# Designing a minibinder for a Serratia MarR family regulator

The target was a MarR family winged helix-turn-helix transcriptional regulator from Serratia.

Target sequence: MKNNVKNSNDMFDCEAGILGYLLRKASGAYKQKMEKELSQYQITAPQFVIMSIISNFEGCSNADLARLALLTPQTVSLILVRLEKLELIERLPHPRYKRVQIIKLSTHGESLFASCDKVINKLESTLEDEFSADEIKVIRRWLGKIISE

Starting binder sequence: EDFDEELLEKFLEAFEEFAEDDEFQELFGDFSDDEDDIDAFFSQFLNEFWYKYDSSGDEDDDEDDIFEYFQNYLERYYRGFLAERRRQAQQ

A model of the two together, with the target as the first chain:
């Protein structure tokens, strides 16, 4: 089995493998790269993703966050408890539903997110620097087709 | 504060039954070692419940109907915890 992976006729081979299997493998590898970059800030990759969504989309419910982050609502709830304990998020009244609060990054959360976002953007740039703009556009189109369809 | 204290107490009682479940405590205990976190979790859970209920357009003021909605929501949420735990155990 391991020799078949090295001999490039295996579905896991980077050159000849099925793109769906490679995508799964790349997703895991990318998460580990994020965790490595974020460890200096003591922020996990899921925590960073949730903070990013909160920063870009005000007033998301837990269900919205789960859908956008590709996490379960239960996992999102646990993450939000931790972020609130760390004082990285704060709650504001919902403009229409009196019994509902919306979530926003706190001032501290904004500052920490900006630092995290900077190192992740650098990671992104490093991963893209061997590819032309046209090649990146094709990659984005393929991924977008999978997400939308 | 138009929140009905009797209804909130029913919500809390139902939630406490859920929170005392061995599987919930194991998953939550792996996440947090601070008992105050369970109160934050309940507040967050209740907020999400109200968001779902208030946005649904079913504005029935009958407390029994609202409590039944809450129990169904809690049951679906609990099934999500069980499914997530089984996924982790199979890794």
């Amino acid at each position: 089995m391991k020799n078949n992976v090295k001999n490039s006729n295996d579905m896991f081979d980077c050159e000849a493998g099925i793109l769906g299997y490679l995508l799964r493998k790349a997703s895991g590898a990318y998460k580990q790269k994020m965790e490595k970059e974020l460890s200096q800030y003591q922020i996990t990759a899921p925590q960073f993703v949730i903070m990013s969504i909160i920063s870009n989309f005000e007033g998301c419910s837990n269900a919205d966050l789960a859908r956008l982050a590709l996490l379960t609502p239960q996992t999102v709830s646990l993450i939000l408890v931790r972020l609130e304990k760390l004082e990285l998020i704060e709650r504001l009244p919902h403009p229409r539903y009196k019994r509902v609060q919306i979530i926003k990054l706190s001032t501290h959360g904004e500052s920490l997110f900006a630092s995290c976002d900077k190192v992740i953007n650098k990671l992104e740039s490093t991963l893209e620097d061997e590819f032309s703009a046209d090649e990146i556009k094709v990659i984005r189109r393929w991924l977008g087709k999978i997400i939308s369809e | 504060e138009d929140f009905d204290e009797e209804l909130l107490e029913k919500f809390l009682e139902a939630f406490e039954e859920f929170a005392e479940d061995d599987e919930f405590q194991e998953l939550f205990g792996d996440f947090s070692d601070d008992e105050d976190d369970i109160d934050a979790f309940f507040s967050q859970f209740l907020n999400e419940f109200w968001y779902k209920y208030d946005s649904s357009g079913d504005e029935d003021d009958d407390e029994d109907d609202i409590f039944e909605y809450f129990q169904n929501y809690l049951e679906r949420y609990y099934r999500g915890f069980l499914a997530e735990r089984r996924r982790q155990a199979q890794q």

Every structure and effect on binding described here was predicted by computer from a modelled interface, and none was measured.

## The third helix and the amino terminus

The first candidate changed the binder's Glu48 to Tyr, Tyr51 to Phe and Phe81 to Trp. Glu48 had hydrogen-bonded to the target backbone at Asn62 and Ala63, Tyr51 had lain against the target's Ser61, His94, Tyr97 and Val100, and Phe81 against its Gln74. The predicted verdict was reduced binding, so the starting design remained the baseline. No reliable bound arrangement emerged, and no single substitution could be blamed.

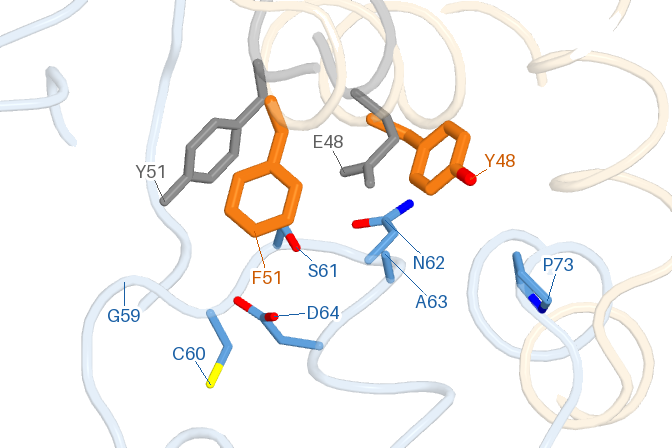
Glu48 to Tyr and Tyr51 to Phe near the target's Ser61, Asn62 and Ala63, with old side chains gray, new ones orange and target residues blue. In every panel, a dashed line is a polar contact in that particular model; some don't hold up in repeat predictions, and the text doesn't count them.

Next came Phe3 to Tyr, in a binder loop with no lasting target contact. With this substitution, the binder was predicted to grip about as well as before, and the baseline stood. The tyrosine found no steady partner either, which probably left its hydroxyl with nothing to contribute.

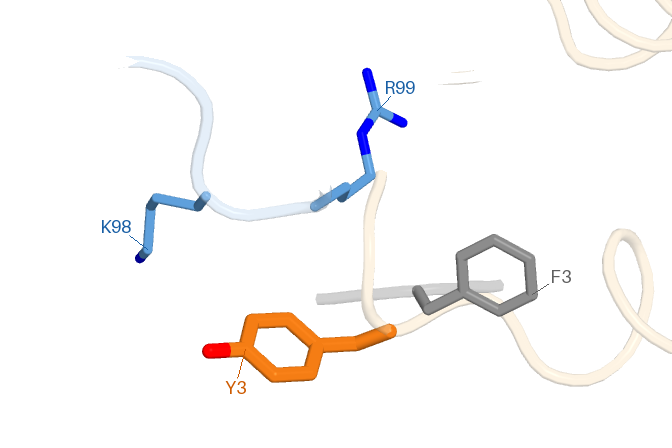
Phe3 to Tyr, with the target's Lys98 and Arg99.

Asn47 to Asp altered a third-helix residue that touched the target's Val100 and Gln101 and hydrogen-bonded to the Gln101 backbone. Carrying it, the candidate was probably a weaker binder in the model, and was set aside. Its placement became uncertain. Aspartate has nearly the shape of asparagine but lacks the amide NH₂, so a hydrogen-bond donor may have been needed here.

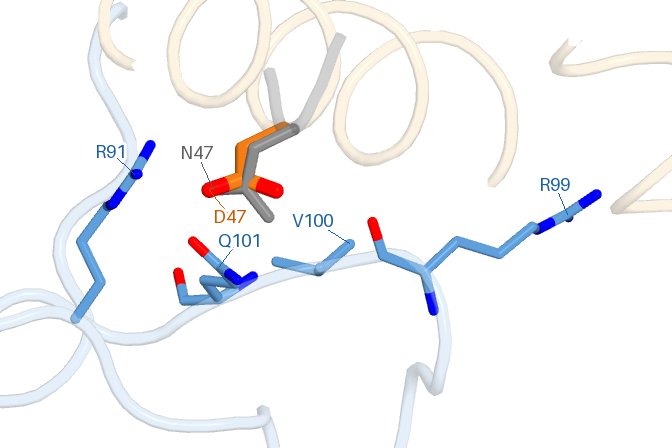
Asn47 to Asp, with the target's Arg99, Val100 and Gln101.

## The fourth helix at target Gln74

The binder's Tyr77 rested on the target's Gln74, bonded to it through the binder backbone, and also hydrogen-bonded to the target's Ser77. For Tyr77 to Phe, the computed verdict was improved binding, and this candidate became the baseline. Phenylalanine kept both interactions with Gln74 and gave up the bond to Ser77. The ring was apparently the useful part, while the hydroxyl may not have repaid the cost of shedding its water.

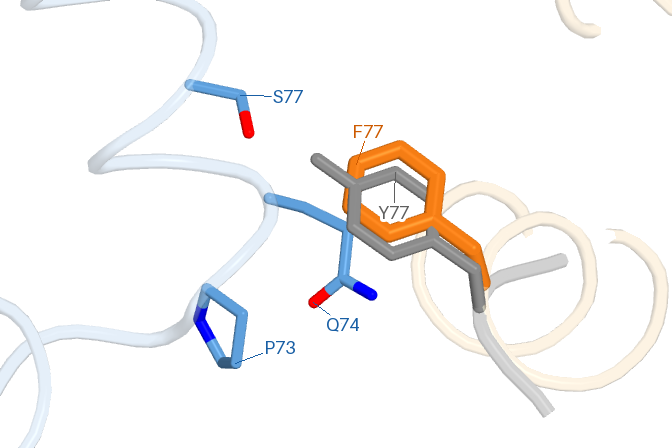
Tyr77 to Phe, with the target's Pro73, Gln74 and Ser77.

## The third helix around target Ser61 and Asn62

Glu48 to Ser shortened the binder side chain that lay against the target's Asn62 and bonded to the backbone there and at Ala63. With serine, the modelled grip was worse, and the substitution was dropped. The complex had no dependable geometry. Those target residues begin a helix, where exposed backbone NH groups suit a carboxylate, and serine was probably too short to reach them.

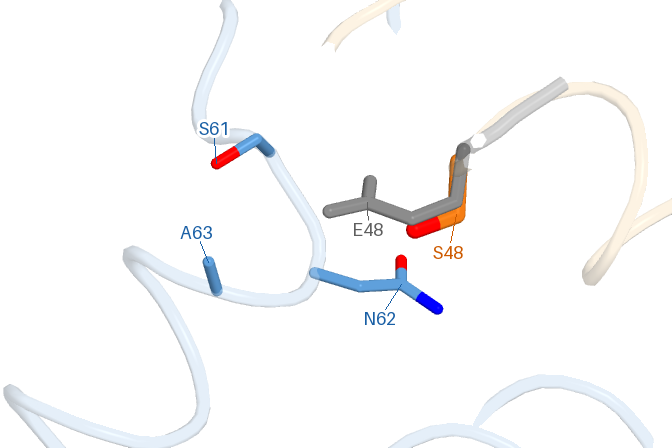
Glu48 to Ser, with the target's Ser61, Asn62 and Ala63.

Glu48 to Thr put a branched side chain at the same backbone-bonding position. This candidate was predicted to be a much weaker binder than the baseline, which was kept. Again the docking was unresolved. Threonine lacks both the reach and the charge of glutamate, and its branch near the backbone also suits helices poorly.

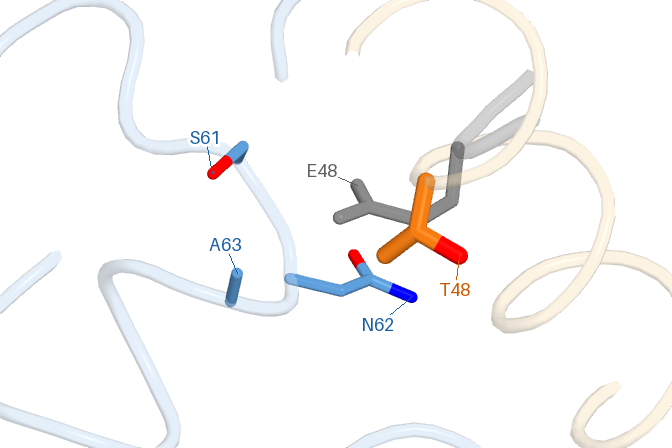
Glu48 to Thr, with the target's Ser61, Asn62 and Ala63.

Another candidate combined Phe41 to Val, Glu48 to Gln and Gly80 to Ser. Phe41 had covered the target's Ser77, Leu78 and Val81, Glu48 had held the backbone at Asn62 and Ala63, and Gly80 had only grazed the target's Gln74. The predicted verdict was greatly reduced binding, and none was retained. No trustworthy complex formed in the model. Lost hydrophobic bulk at 41 and lost charge at 48 were plausible causes, but could not be separated.

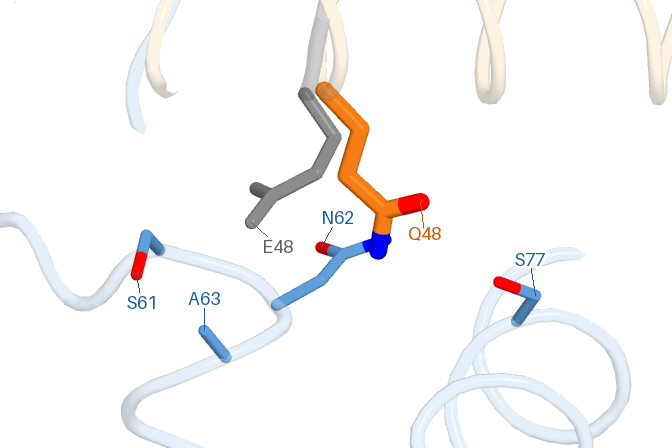
Glu48 to Gln, with the target's Ser61, Asn62, Ala63 and Ser77.

Tyr51 to Ile replaced a binder ring that sat among the target's Ser61, His94, Tyr97 and Val100 and hydrogen-bonded to its Gly59 backbone. With isoleucine, the binder was expected to grip far worse, so tyrosine stayed. The model could not place this candidate with confidence. Isoleucine offers neither a broad flat face nor a hydroxyl, suggesting that hydrophobicity alone was insufficient.

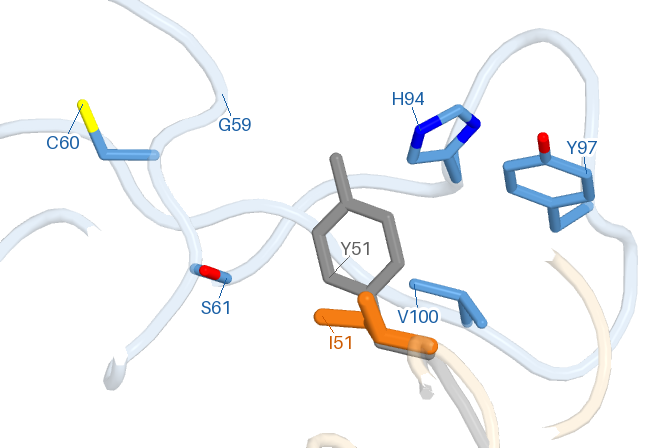
Tyr51 to Ile, with the target's Gly59, Ser61, His94, Tyr97 and Val100.

## The middle of the third helix

The binder's Gln44 leaned on the target's Leu80 and Arg91. Carrying Gln44 to Asn, the candidate was probably a stronger binder by prediction, and it became the baseline. Asparagine still touched Leu80 and added a hydrogen bond to the target's Asn62, while the binder's Asp54 gained packing against the target's Arg99. The shorter, less flexible side chain may have presented its amide more favorably.

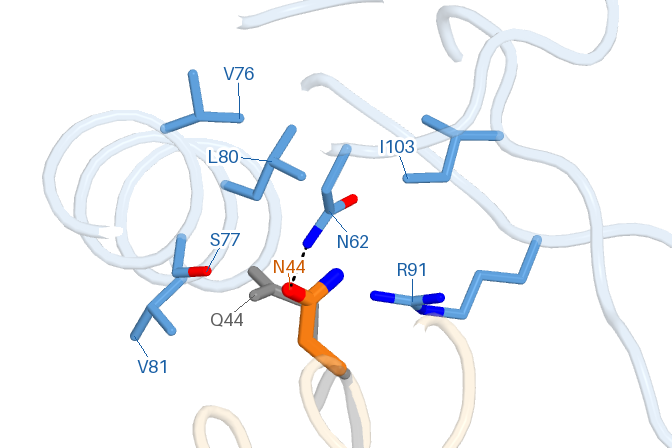
Gln44 to Asn, with the target's Asn62, Ser77, Leu80 and Arg91.

Leu8 to Asp, in the first helix, was then tried with Ser43 to Arg and Phe45 to Val, in the third. None of the original residues touched the target consistently. The computed verdict was improved binding, and all three entered the baseline. Val45 brushed the target's Ser77, while Asp8 and Arg43 had no steady partners. Elsewhere, the binder's Phe81 gained contact with the target's Leu78, and Asp54 lost its packing on Arg99. These small shifts did not clearly explain the gain.

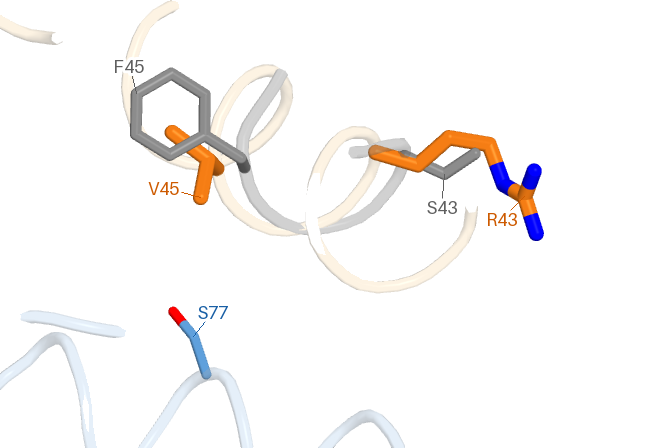
Ser43 to Arg and Phe45 to Val, with the target's Ser77.

Glu48 to Thr was repeated on this baseline, where glutamate touched the target's Ser61 and Asn62 and still bonded to the backbone at Asn62 and Ala63. With threonine, the predicted grip was far worse, and the candidate was discarded. Thr48 scarcely reached Asn62, and the binder's Tyr51 lost its bond to the target's Gly59. The binder's Asn44 and Asn47 made new hydrogen bonds, but these apparently could not replace the glutamate's.

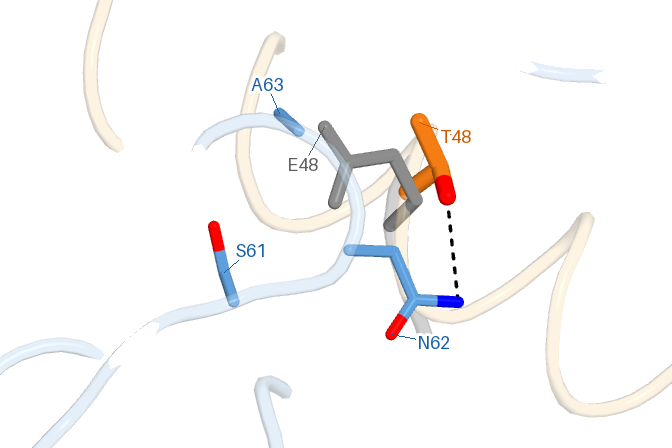
Glu48 to Thr, with the target's Ser61, Asn62 and Ala63.

The next candidate joined Phe41 to Leu, Asn44 to Gln and Glu48 to Met. Phe41 had spanned the target's Ser77, Leu78 and Val81, Asn44 had by now bonded to its Arg91, and Glu48 to its backbone. The result was probably a much weaker binder in the model, and the baseline held. Leu41 reached only Val81, whereas Gln44 kept the Arg91 bond and touched the target's Leu80. Met48 touched Asn62 without bonding, and Tyr51 again lost its bond to Gly59. Reduced packing and missing hydrogen bonds may both have contributed.

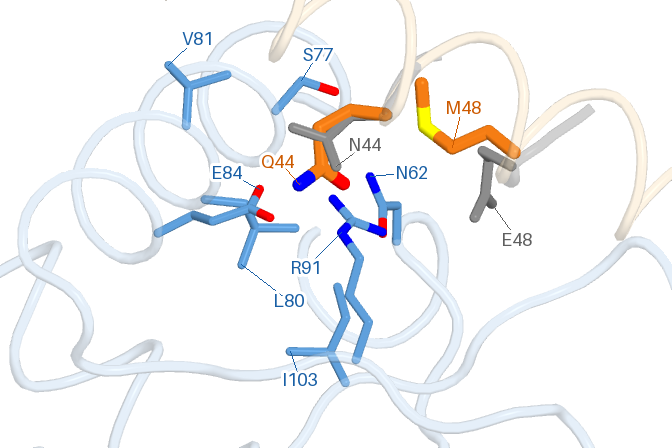
Asn44 to Gln and Glu48 to Met, with the target's Asn62, Leu80 and Arg91.

## Around target Val81 and Lys85

Asp37 to His, Asn47 to Asp and Arg76 to Met came together. Asp37 had touched the target's Val81 and formed a salt bridge with its Lys85, Asn47 had bonded to its Gln101 backbone, and Arg76 had no regular partner. The predicted verdict was sharply reduced binding, and the set was dropped. The binding geometry was uncertain. Asp47 had already been unfavorable alone, and removing the negative charge opposite Lys85 may have added to the loss.

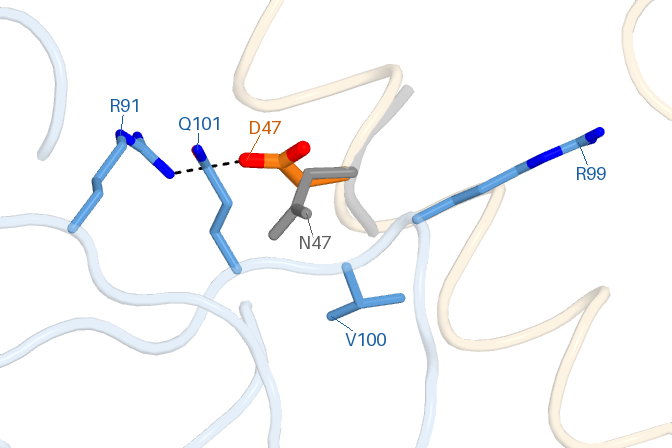
Asn47 to Asp, with the target's Arg91, Val100 and Gln101.

Phe31 to Ile, Asp37 to Pro and Tyr53 to Arg followed. Phe31, in the binder's second helix, had covered the target's Leu78 and Val81, Asp37 had paired with its Lys85, and Tyr53 had skimmed its Arg99. With these substitutions, the modelled grip was far worse, and none was kept. No convincing arrangement was found. A smaller hydrophobic side chain, a missing salt bridge and a positive charge near Arg99 were all possible causes.

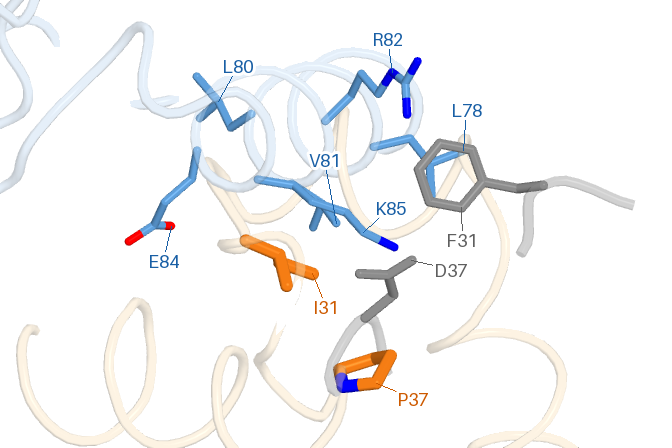
Phe31 to Ile and Asp37 to Pro, with the target's Leu78, Val81 and Lys85.

## The third helix and the target's Tyr97 loop

Asp54 to Ala trimmed a binder residue that touched the target's Tyr97 and formed a salt bridge with its Arg99. This candidate was predicted to be no different a binder from the baseline, which stayed in place. Alanine still touched Tyr97, although the binder's Ser55 no longer did. The lost salt bridge seemed to have been worth little, as is common for charge pairs exposed to water.

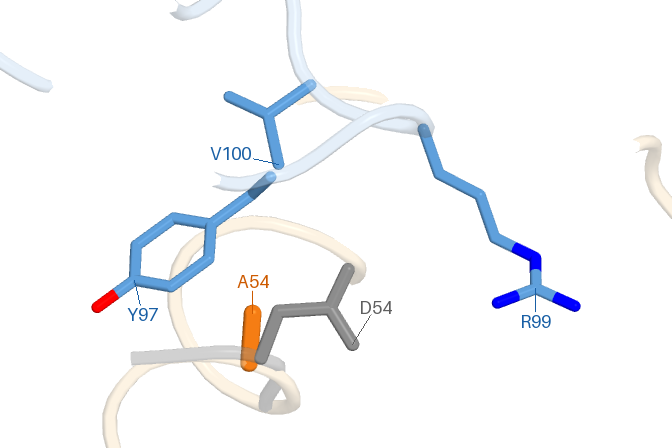
Asp54 to Ala, with the target's Tyr97, Arg99 and Val100.

Val45 to Pro changed a mid-helix binder residue that only just met the target's Ser77. The computed verdict was greatly reduced binding, so valine remained. The complex could not be modelled reliably. Proline cannot donate a backbone hydrogen bond, and it probably distorted the helix carrying Asn44, Asn47 and Glu48.

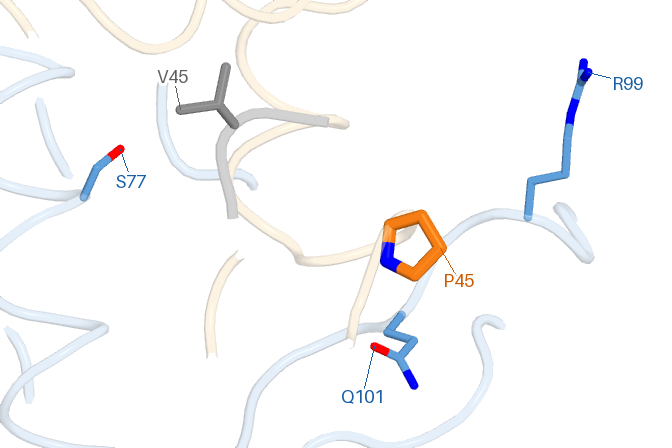
Val45 to Pro, with the target's Ser77, Arg99 and Gln101.

The binder's Ser55 lay against the target's Tyr97. With Ser55 to Val, the binder was expected to grip worse, and the substitution was not adopted. Valine kept that contact, but the binder's Tyr51 lost its own contact with Tyr97. Branching so close to the backbone may have disturbed the fit between the rings.

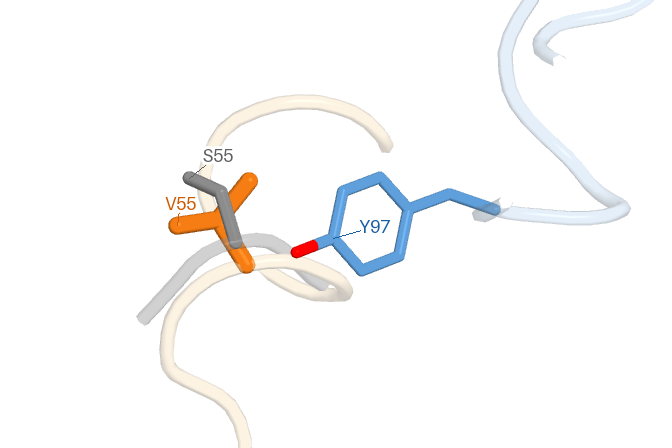
Ser55 to Val, with the target's Tyr97.

Asp54 to Tyr, Ser55 to Glu and Gly80 to Lys were made together. Asp54 and Ser55 had touched the target's Tyr97, Asp54 had also paired with its Arg99, and Gly80 had hardly met its Gln74. This candidate was probably a stronger binder by prediction, and became the baseline. Tyr54 spread across Tyr97, Arg99 and Val100, Glu55 kept the Tyr97 contact, and Lys80 lay along Gln74. The binder's Asp8 also gained a salt bridge to Arg99, and its Arg85 reached the target's Leu78. Broader surface coverage was a likely reason, though no one substitution could be credited.

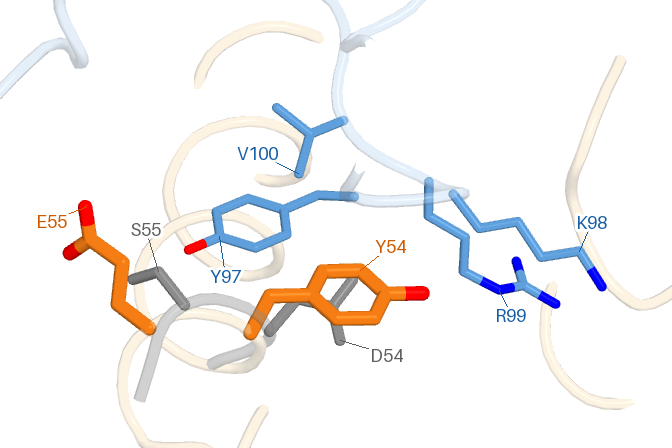
Asp54 to Tyr and Ser55 to Glu, with the target's Tyr97, Arg99 and Val100.

## The fourth helix at target Pro73 and Gln74

Phe77 to Ala removed the binder ring lying over the target's Pro73 and Gln74. The predicted verdict was greatly reduced binding, and phenylalanine was retained. Alanine made only a glancing contact with Gln74. Together with the earlier tyrosine comparison, this suggested that the site needed the ring's bulk but not a hydroxyl.

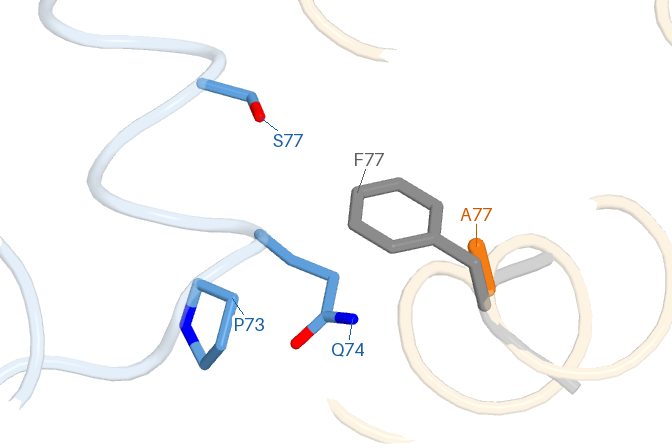
Phe77 to Ala, with the target's Pro73, Gln74 and Ser77.

## What the target wants from a binder

The best design carried Leu8 to Asp, Ser43 to Arg, Gln44 to Asn, Phe45 to Val, Asp54 to Tyr, Ser55 to Glu, Tyr77 to Phe and Gly80 to Lys. It was predicted to bind far better than the starting design, with a confidently modelled interface.

Final binder sequence: EDFDEELDEKFLEAFEEFAEDDEFQELFGDFSDDEDDIDAFFRNVLNEFWYKYYESGDEDDDEDDIFEYFQNYLERFYRKFLAERRRQAQQ

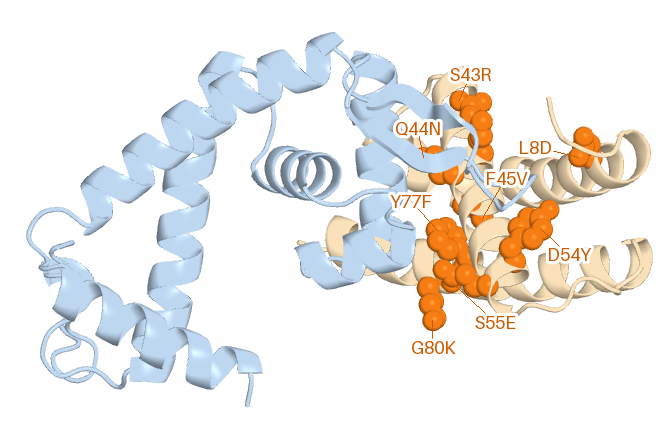
The whole final complex, with the target pale blue, the binder pale orange and side chains that differ from the start as orange spheres.

The predictions favored a third helix with precisely placed polar groups: Glu48 against the target backbone at Asn62 and Ala63, Asn47 against the Gln101 backbone, and Asn44 by the target's Ser77 and Arg91. Every candidate that replaced Glu48 fared worse.

They also favored aromatic rings on either side. The binder's Tyr51 fitted among the target's Gly59, Ser61, His94, Tyr97 and Val100, and Phe77 covered its Pro73 and Gln74. Support was less direct for Tyr54 on the target's Tyr97 loop, Phe31 and Phe41 by its Leu78, and Asp37 opposite its Lys85, because these changed only in combinations.

The predictions argued against short side chains at binder position 48, aspartate at 47, isoleucine at 51, valine at 55, alanine at 77 and proline in the middle of the third helix.